Substitutions in a minibinder against a CARD domain-containing protein

The target is a CARD domain-containing protein from the sea slug family Plakobranchidae, and the sequence used may be just one domain. The site is a mostly helical surface bearing both hydrophobic and charged side chains.

Target sequence: MAGHGGIARLLERVRPKLVQELDINKVFPRLLRRGILTVSEEKQILGPADPKTRTETLLDFLCQKDRNVFADFCKTLEECPPQLLTCIVLESQQGKSNI

Starting binder, 94 residues: SIEEAIEKFEKRLSLLGPLSKNQRRAMKKFKNALRKLIKKSGGSPKKKKKIERLASRFFAIFIVLIAVDDDDDDTEEAFEKILEEFVEKIEKAQ

Predicted structure:
């Protein structure tokens, strides 16, 4: 099954944008409420003081998750900033066209 | 308007190539749910604006999931879960 591979490839293409722009302080509490991370993953994300490092760690875990978790992650991107989901959409369409 | 938003969404979706039977079925369910929610709004501009804003987010997620989709087994379940949450958010906003 390559479904997780497609998500992982998309996340890798958008990683620089997410690390630069994602507001981890808004997104992380929403992820906690949805219960999509293990306690160990939550602790590892909160360990580093640097927000960019926290975002990198989150993305590493998301690449290992299934489609439902990824959909939940996308739902947490409301106003974080508002254009970020649009950027993910555009990158997903570019990846599809490279078939 | 919501019909204009649906048209724009379908145009973008066509760029991903033909949809599978399961994807078309999910899209039909989504469009039917949107029409019902607009009908329930009773012409309220505030409720229509809320529905349109949330529908745009749902469209974006739907496009991404179709674009990364390589197997039908858990795709339909993911789409139904997303649709259920969309409907719940609209009903809570009333």
């Amino acid at each position: 099954m390559a479904g997780h591979g497609g998500i992982a490839r998309l996340l890798e293409r958008v990683r620089p944008k997410l690390v630069q722009e994602l507001d981890i302080n808004k997104v992380f509490p929403r992820l906690l409420r949805r219960g999509i991370l293990t306690v160990s993953e939550e602790k590892q994300i909160l360990g580093p003081a640097d927000p960019k490092t926290r975002t990198e760690t989150l993305l590493d875990f998301l690449c290992q998750k299934d489609r439902n978790v990824f959909a939940d992650f996308c739902k947490t991107l409301e106003e974080c900033p508002p254009q970020l989901l649009t950027c993910i959409v555009l990158e997903s369409q570019q990846g599809k066209s490279n078939i | 308007s919501i019909e204009e938003a649906i048209e724009k969404f379908e145009k973008r979706l066509s760029l991903l190539g033909p949809l599978s039977k399961n994807q078309r079925r999910a899209m039909k369910k989504f469009k039917n749910a949107l029409r019902k929610l607009i009908k329930k709004s009773g012409g309220s501009p505030k409720k229509k604006k809320k529905i349109e804003r949330l529908a745009s987010r749902f469209f974006a997620i739907f496009i991404v999931l179709i674009a990364v989709d390589d197997d039908d087994d858990d795709t339909e379940e993911a789409f139904e879960k997303i649709l259920e949450e969309f409907v719940e958010k609209i009903e809570k906003a009333q």

All structures and effects on binding described here come from computer prediction, not laboratory measurement. Each mutant is built on, and compared with, the best design so far. Residues belong to the binder unless marked as the target's.

Would p.Val64Ile/p.Leu65Met hurt the binder's grip? In helix 3, Val64 rests against target Phe70, Ile88, Val89 and Ser92, and Leu65 against target Ala71. No, the predicted grip improves greatly, and both substitutions are kept. Ile64 trades target Ser92 for Cys74, while Met65 adds target Arg67 and Phe70. Together, the larger isoleucine and flexible methionine probably fill this hydrophobic patch better.

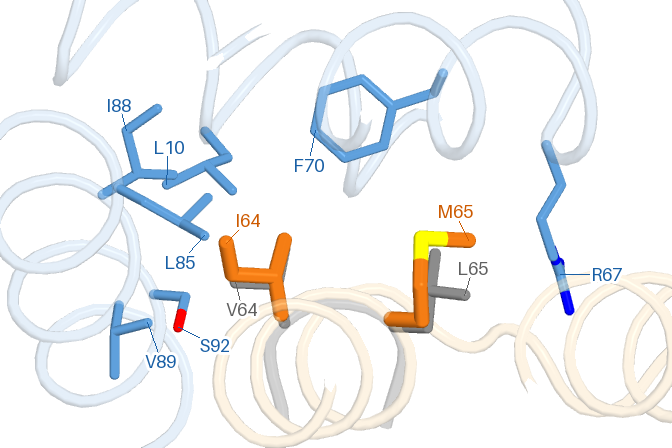
p.Val64Ile/p.Leu65Met is shown with old side chains gray, new ones orange and target residues, including Phe70, Ile88 and Val89, blue. The close-ups each come from a single predicted structure, whose polar contacts are dashed; some don't hold up in repeat predictions, and the text doesn't count them.

Does p.Ile63Pro/p.Asp72Gly sacrifice binding strength? Ile63 touches target Val89 and Gln93, and Asp72 forms a salt bridge with target Arg67. Yes, predicted strength falls, and the mutant is dropped. The binder shifts, Pro63 still reaches both partners, and Gly72 has no steady contact. Proline may distort helix 3, and the lost bridge may also count.

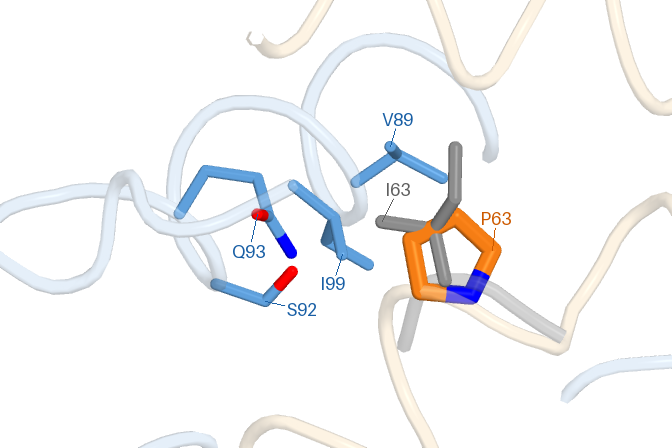
p.Ile63Pro is shown with target Val89, Ser92, Gln93 and Ile99.

Is p.Asp70Gln/p.Glu85Tyr likely to strengthen binding? Loop residue Asp70 grazes target Arg67, while Glu85 in helix 4 forms salt bridges with target Arg34 and Lys75. No, predicted binding is much weaker, and neither is kept. Gln70 brushes target Lys96, and Tyr85 hydrogen-bonds to target Arg34 and Glu78. Removing two negative charges near basic target residues plausibly explains the loss.

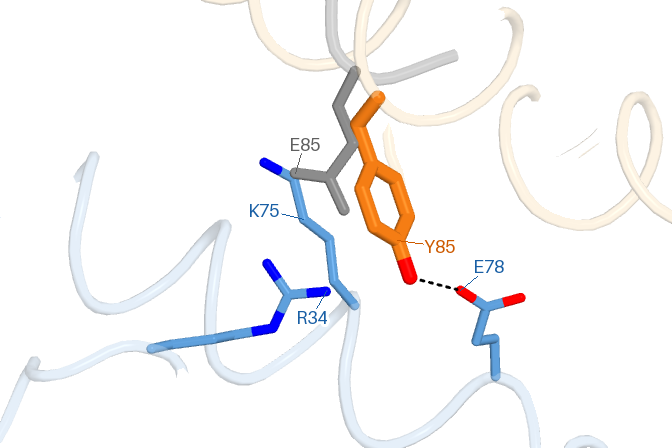
p.Glu85Tyr is shown with target Arg34, Lys75 and Glu78.

Does p.Ala60Gln/p.Asp72Ser improve on the best design so far? Ala60 in helix 3 touches target Leu85, and Asp72 pairs with target Arg67. Yes, modelled binding improves, and both are carried forward. Gln60 lies against target Leu85 and Val89 and hydrogen-bonds to target Thr86. Ser72 hydrogen-bonds to target Arg67, and Asp70 gains target Ala2 and Gly3. Glutamine's reach and polar tip may help while serine preserves the loop's attachment.

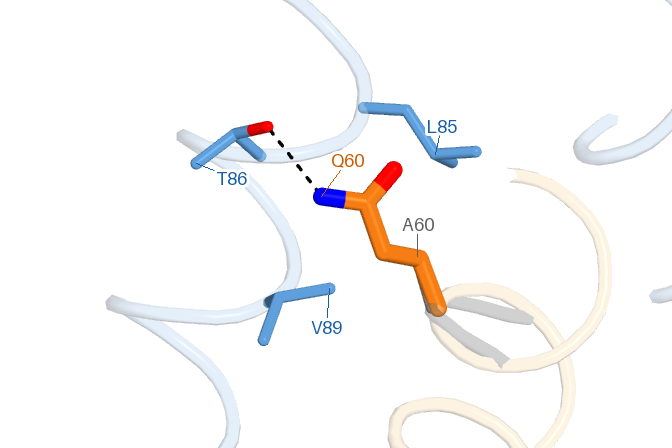
p.Ala60Gln is shown with target Leu85, Thr86 and Val89.

Does p.Leu16Gln/p.Met65Tyr lose or gain affinity? Loop residue Leu16 touches target Gln93 and Lys96, and Met65 touches target Arg67, Phe70 and Ala71. It loses a great deal of predicted affinity and is discarded. Gln16 hydrogen-bonds to target Gln93 but leaves target Lys96, and Tyr65 misses target Phe70. The rigid ring may fit less well than methionine, though either substitution could be responsible.

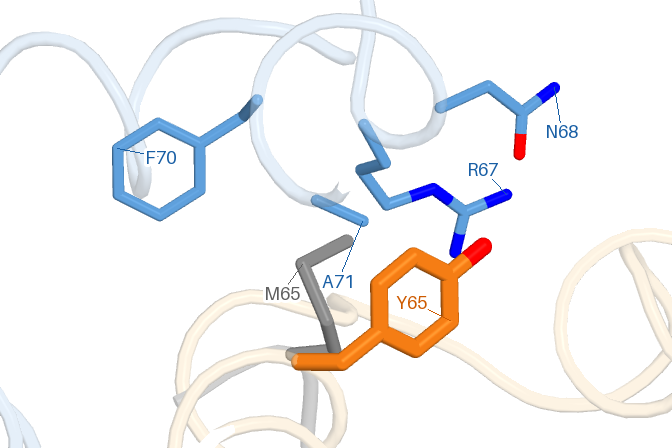
p.Met65Tyr is shown with target Arg67, Asn68, Phe70 and Ala71.

How would p.Leu13Gly/p.Val68Asp change the interaction? Leu13 in helix 1 grazes target Gln93, and Val68 in helix 3 nestles against target Gly6, Ile7 and Leu10. It is predicted to weaken it sharply and is dropped. No reliable binding position emerges. Aspartate would put a charge into a hydrophobic patch, and glycine may loosen helix 1.

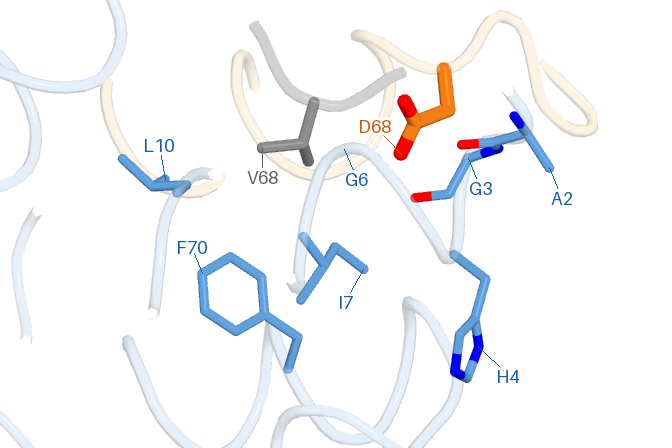
p.Val68Asp is laid onto the earlier design's pose, near target Gly6, Ile7 and Leu10.

Would p.Ile61Phe/p.Ala67Leu hurt the grip? In helix 3, Ile61 meets target Cys74, Lys75 and Leu85, and Ala67 meets target Ser92. Yes, the predicted grip is far weaker, and neither is kept. The binder cannot be placed with confidence. Both side chains grow, so either might crowd the helix away from the target.

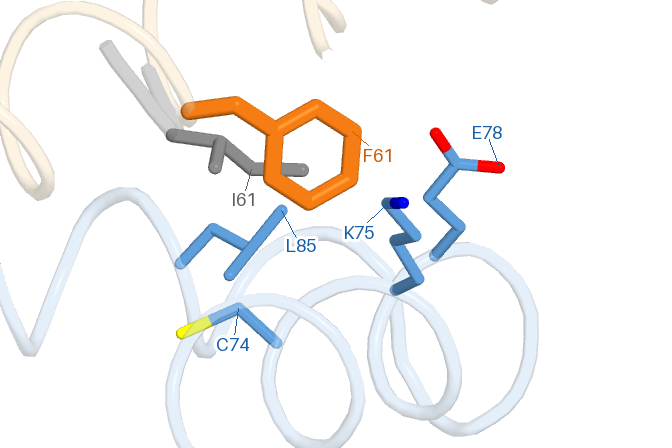
p.Ile61Phe is shown with target Cys74, Lys75, Glu78 and Leu85.

Does p.Leu16Trp/p.Ile64Asn sacrifice strength? Leu16 touches target Gln93 and Lys96, while Ile64 sits among target Phe70, Cys74, Leu85, Ile88 and Val89. Yes, computed strength drops steeply, and the mutant is set aside. The complex becomes uncertain. Burying polar asparagine in the hydrophobic centre is a likely cause, though bulky tryptophan may contribute.

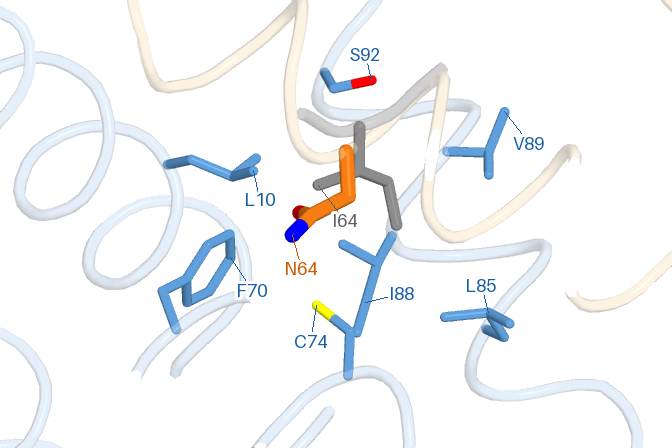
p.Ile64Asn is laid onto the earlier design's pose, among target Phe70, Cys74, Ile88 and Val89.

Is p.Val68Met/p.Asp70Met likely to strengthen binding? Val68 touches target Gly6, Ile7 and Leu10, while Asp70 touches target Ala2 and hydrogen-bonds to the backbone of target Gly3. No, much weaker binding is expected, and both are dropped. No dependable arrangement is found. Methionine may be too long at 68, or the loop may need its aspartate.

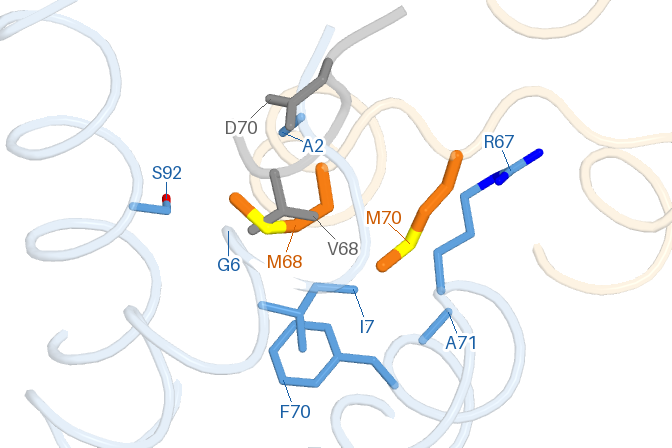
p.Val68Met/p.Asp70Met is shown near target Ala2, Gly6, Ile7 and Phe70.

Does p.Ile64Ala/p.Met65Gln bind better than the best design so far? Ile64 fills the patch around target Phe70, Cys74 and Ile88, and Met65 touches target Arg67, Phe70 and Ala71. No, predicted binding declines greatly, and neither is retained. The binder's placement is unresolved. Shrinking one side chain and making its neighbour polar probably strips away central hydrophobic packing.

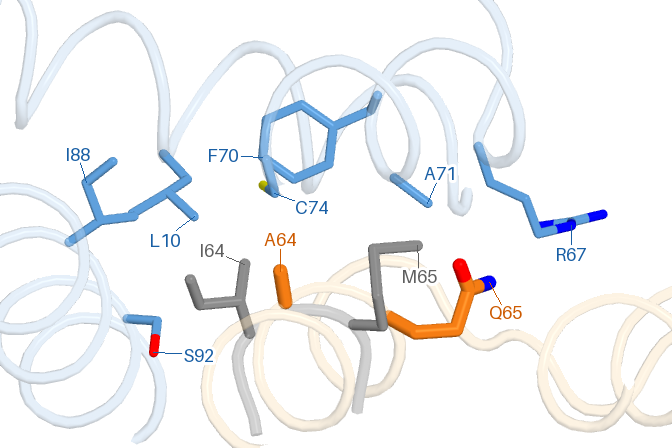
p.Ile64Ala/p.Met65Gln is laid onto the earlier design's pose, near target Phe70, Ala71, Cys74 and Ile88.

Does p.Ile61Thr/p.Ala67Leu lose or gain affinity? Ile61 lies against target Cys74, Lys75 and Leu85, and Ala67 against target Ser92. It loses predicted affinity heavily and is discarded. Again there is no trustworthy complex. Leu67 is a suspect because both Ile61 mutants carry it, but smaller, polar threonine could also weaken packing.

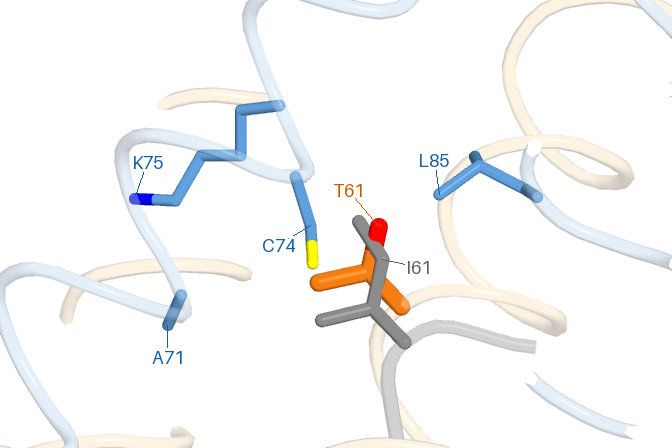
p.Ile61Thr is shown with target Ala71, Cys74, Lys75 and Leu85.

How would p.Ala67Val/p.Asp70Ser change the interaction? Ala67 touches target Ser92, and Asp70 touches target Ala2 and Gly3. The modelled interaction is far weaker, so neither stays. Val67 still meets target Ser92, but Ser70 has no lasting contact, and Ser72 loses its hydrogen bond to target Arg67. Extra bulk at 67 or lost charge at 70 may unsettle the loop.

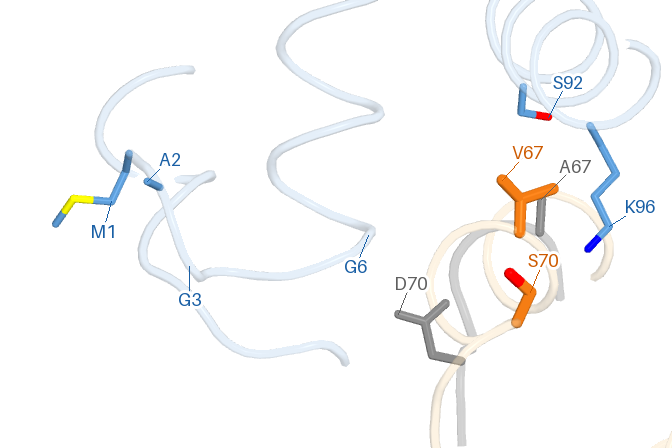
p.Ala67Val/p.Asp70Ser is shown near target Ala2, Gly3 and Ser92.

Would p.Leu15Lys/p.Glu85Asp hurt the grip? Leu15 in helix 1 touches target Gln93, and Glu85 bridges target Arg34 and Lys75. Yes, predicted binding weakens, and the mutant is dropped. Lys15 makes no steady contact, whereas Asp85 keeps both bridges. Lost leucine packing or aspartate's shorter reach could be the cost.

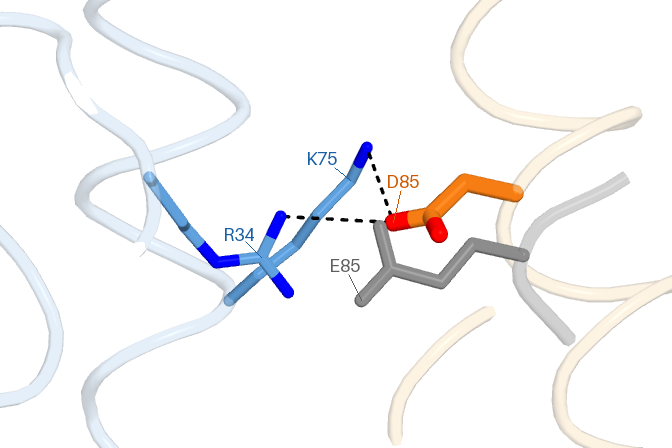
p.Glu85Asp is shown with target Arg34 and Lys75.

Does p.Asp74Met/p.Lys81Ala sacrifice strength? Loop residue Asp74 pairs with target Arg67, and Lys81 in helix 4 skims target Asn68 and Lys75. No, predicted strength is roughly preserved, though the mutant is not adopted. Met74 rests on target Arg67 while Asp73 takes up a salt bridge to it, suggesting that neighbouring acids can cover for each other.

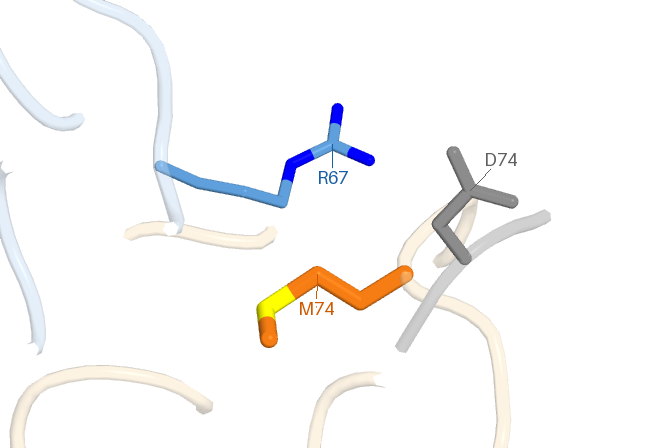
p.Asp74Met is shown with target Arg67.

Is p.Phe58Tyr/p.Ala78Val likely to strengthen binding? Phe58 in helix 3 has no steady target contact, and Ala78 in helix 4 touches target Arg67. Yes, stronger binding is predicted, and both are kept. Tyr58 meets target Glu78, while Val78 only grazes target Arg67 and Asn68. Val68 gains target Phe70, Ile82 gains target Lys75, and Lys89 forms a salt bridge with target Glu78, although Ile64 and Asp70 shed some contacts. The benefit may come from the helices settling differently.

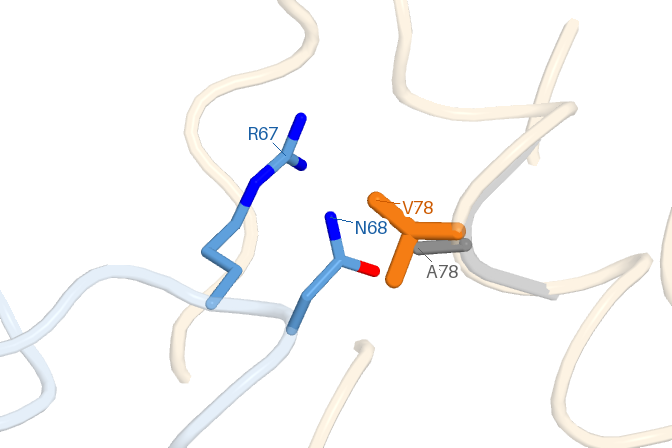
p.Ala78Val is shown with target Arg67 and Asn68.

Does p.Arg12Leu/p.Leu54Arg improve on the best design so far? Arg12 makes a backbone hydrogen bond to target Gln93, and Leu54 in helix 3 touches target Glu78. No, computed binding is on a par, and neither is adopted. Leu12 keeps that bond, which needs no particular side chain. Arg54 forms a salt bridge with target Glu78, perhaps too exposed to water to add much.

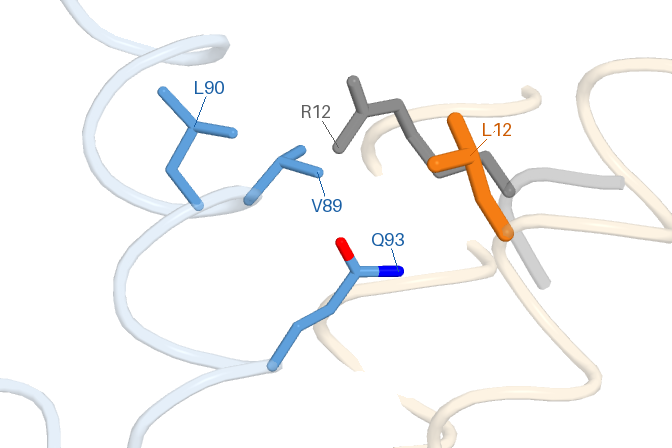
p.Arg12Leu is shown with target Val89, Leu90 and Gln93.

Does p.Glu7Ala/p.Val68Leu lose or gain affinity? Glu7 in helix 1 has no stable target partner, and Val68 touches target Gly6, Ile7, Leu10 and Phe70. Neither, as predicted affinity hardly moves, and the mutant is not kept. Leu68 retains those partners, while Ile64 and Met65 lose target Phe70. Leucine seems to fit, perhaps at its neighbours' expense.

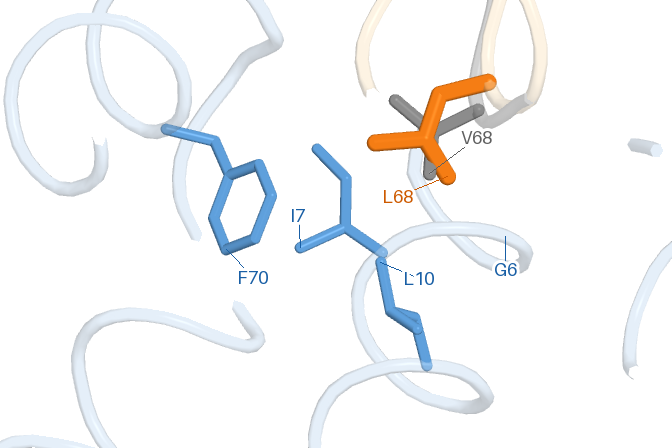
p.Val68Leu is shown with target Gly6, Ile7, Leu10 and Phe70.

How would p.Leu54Arg/p.Ala67Ser change the interaction? Leu54 touches target Glu78, and Ala67 touches target Ser92. Little change is expected, and neither is carried forward. Arg54 again pairs with target Glu78, and Ser67 stays against target Ser92. Serine is probably small enough for a spot where valine and leucine may not fit.

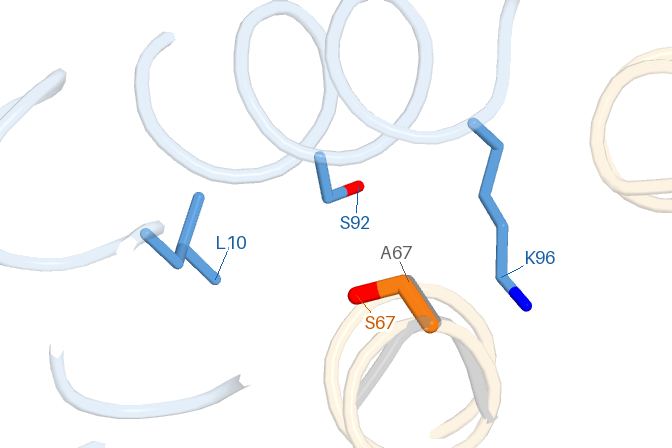
p.Ala67Ser is shown with target Leu10, Ser92 and Lys96.

The best design overall carries p.Phe58Tyr/p.Ala60Gln/p.Val64Ile/p.Leu65Met/p.Asp72Ser/p.Ala78Val. It has a confidently modelled interface and is predicted to bind far better than the starting binder.

Final sequence: SIEEAIEKFEKRLSLLGPLSKNQRRAMKKFKNALRKLIKKSGGSPKKKKKIERLASRYFQIFIIMIAVDDDSDDTEEVFEKILEEFVEKIEKAQ

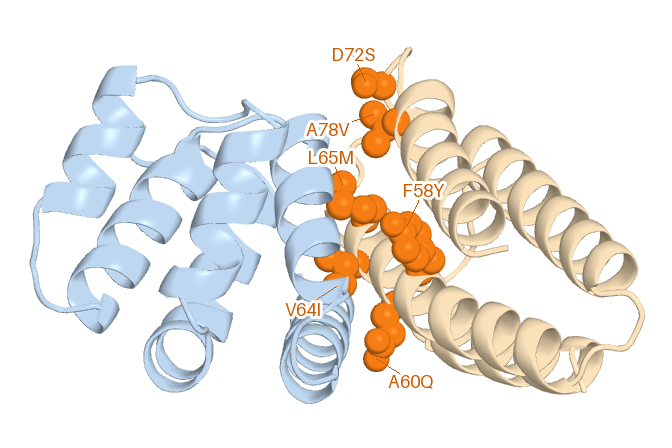
The final complex is shown with the target pale blue, the binder pale orange and side chains that differ from the start as orange spheres.

What does this target want from a binder? Substitutions come in pairs here, so single-position preferences are inferences. The predictions favor a hydrophobic face on helix 3, with Ile61, Ile64 and Met65 covering the patch around target Phe70 and Cys74, and valine or leucine at 68 against target Ile7 and Leu10. Position 67 appears to need a small residue, alanine or serine. At the rim, Gln60 is favored together with Ser72, and Tyr58 together with Val78.

The predictions also favor an acidic loop beside target Arg67 that retains Asp70, glutamate at 85 facing target Arg34 and Lys75, and leucines at 15 and 16 against target Gln93. Positions 7, 12, 54, 74 and 81 tolerate the changes tried. The things to avoid appear to be proline in helix 3, small or polar residues on its hydrophobic face, aromatic rings at 61 or 65, bulk at 67 and methionine at 68.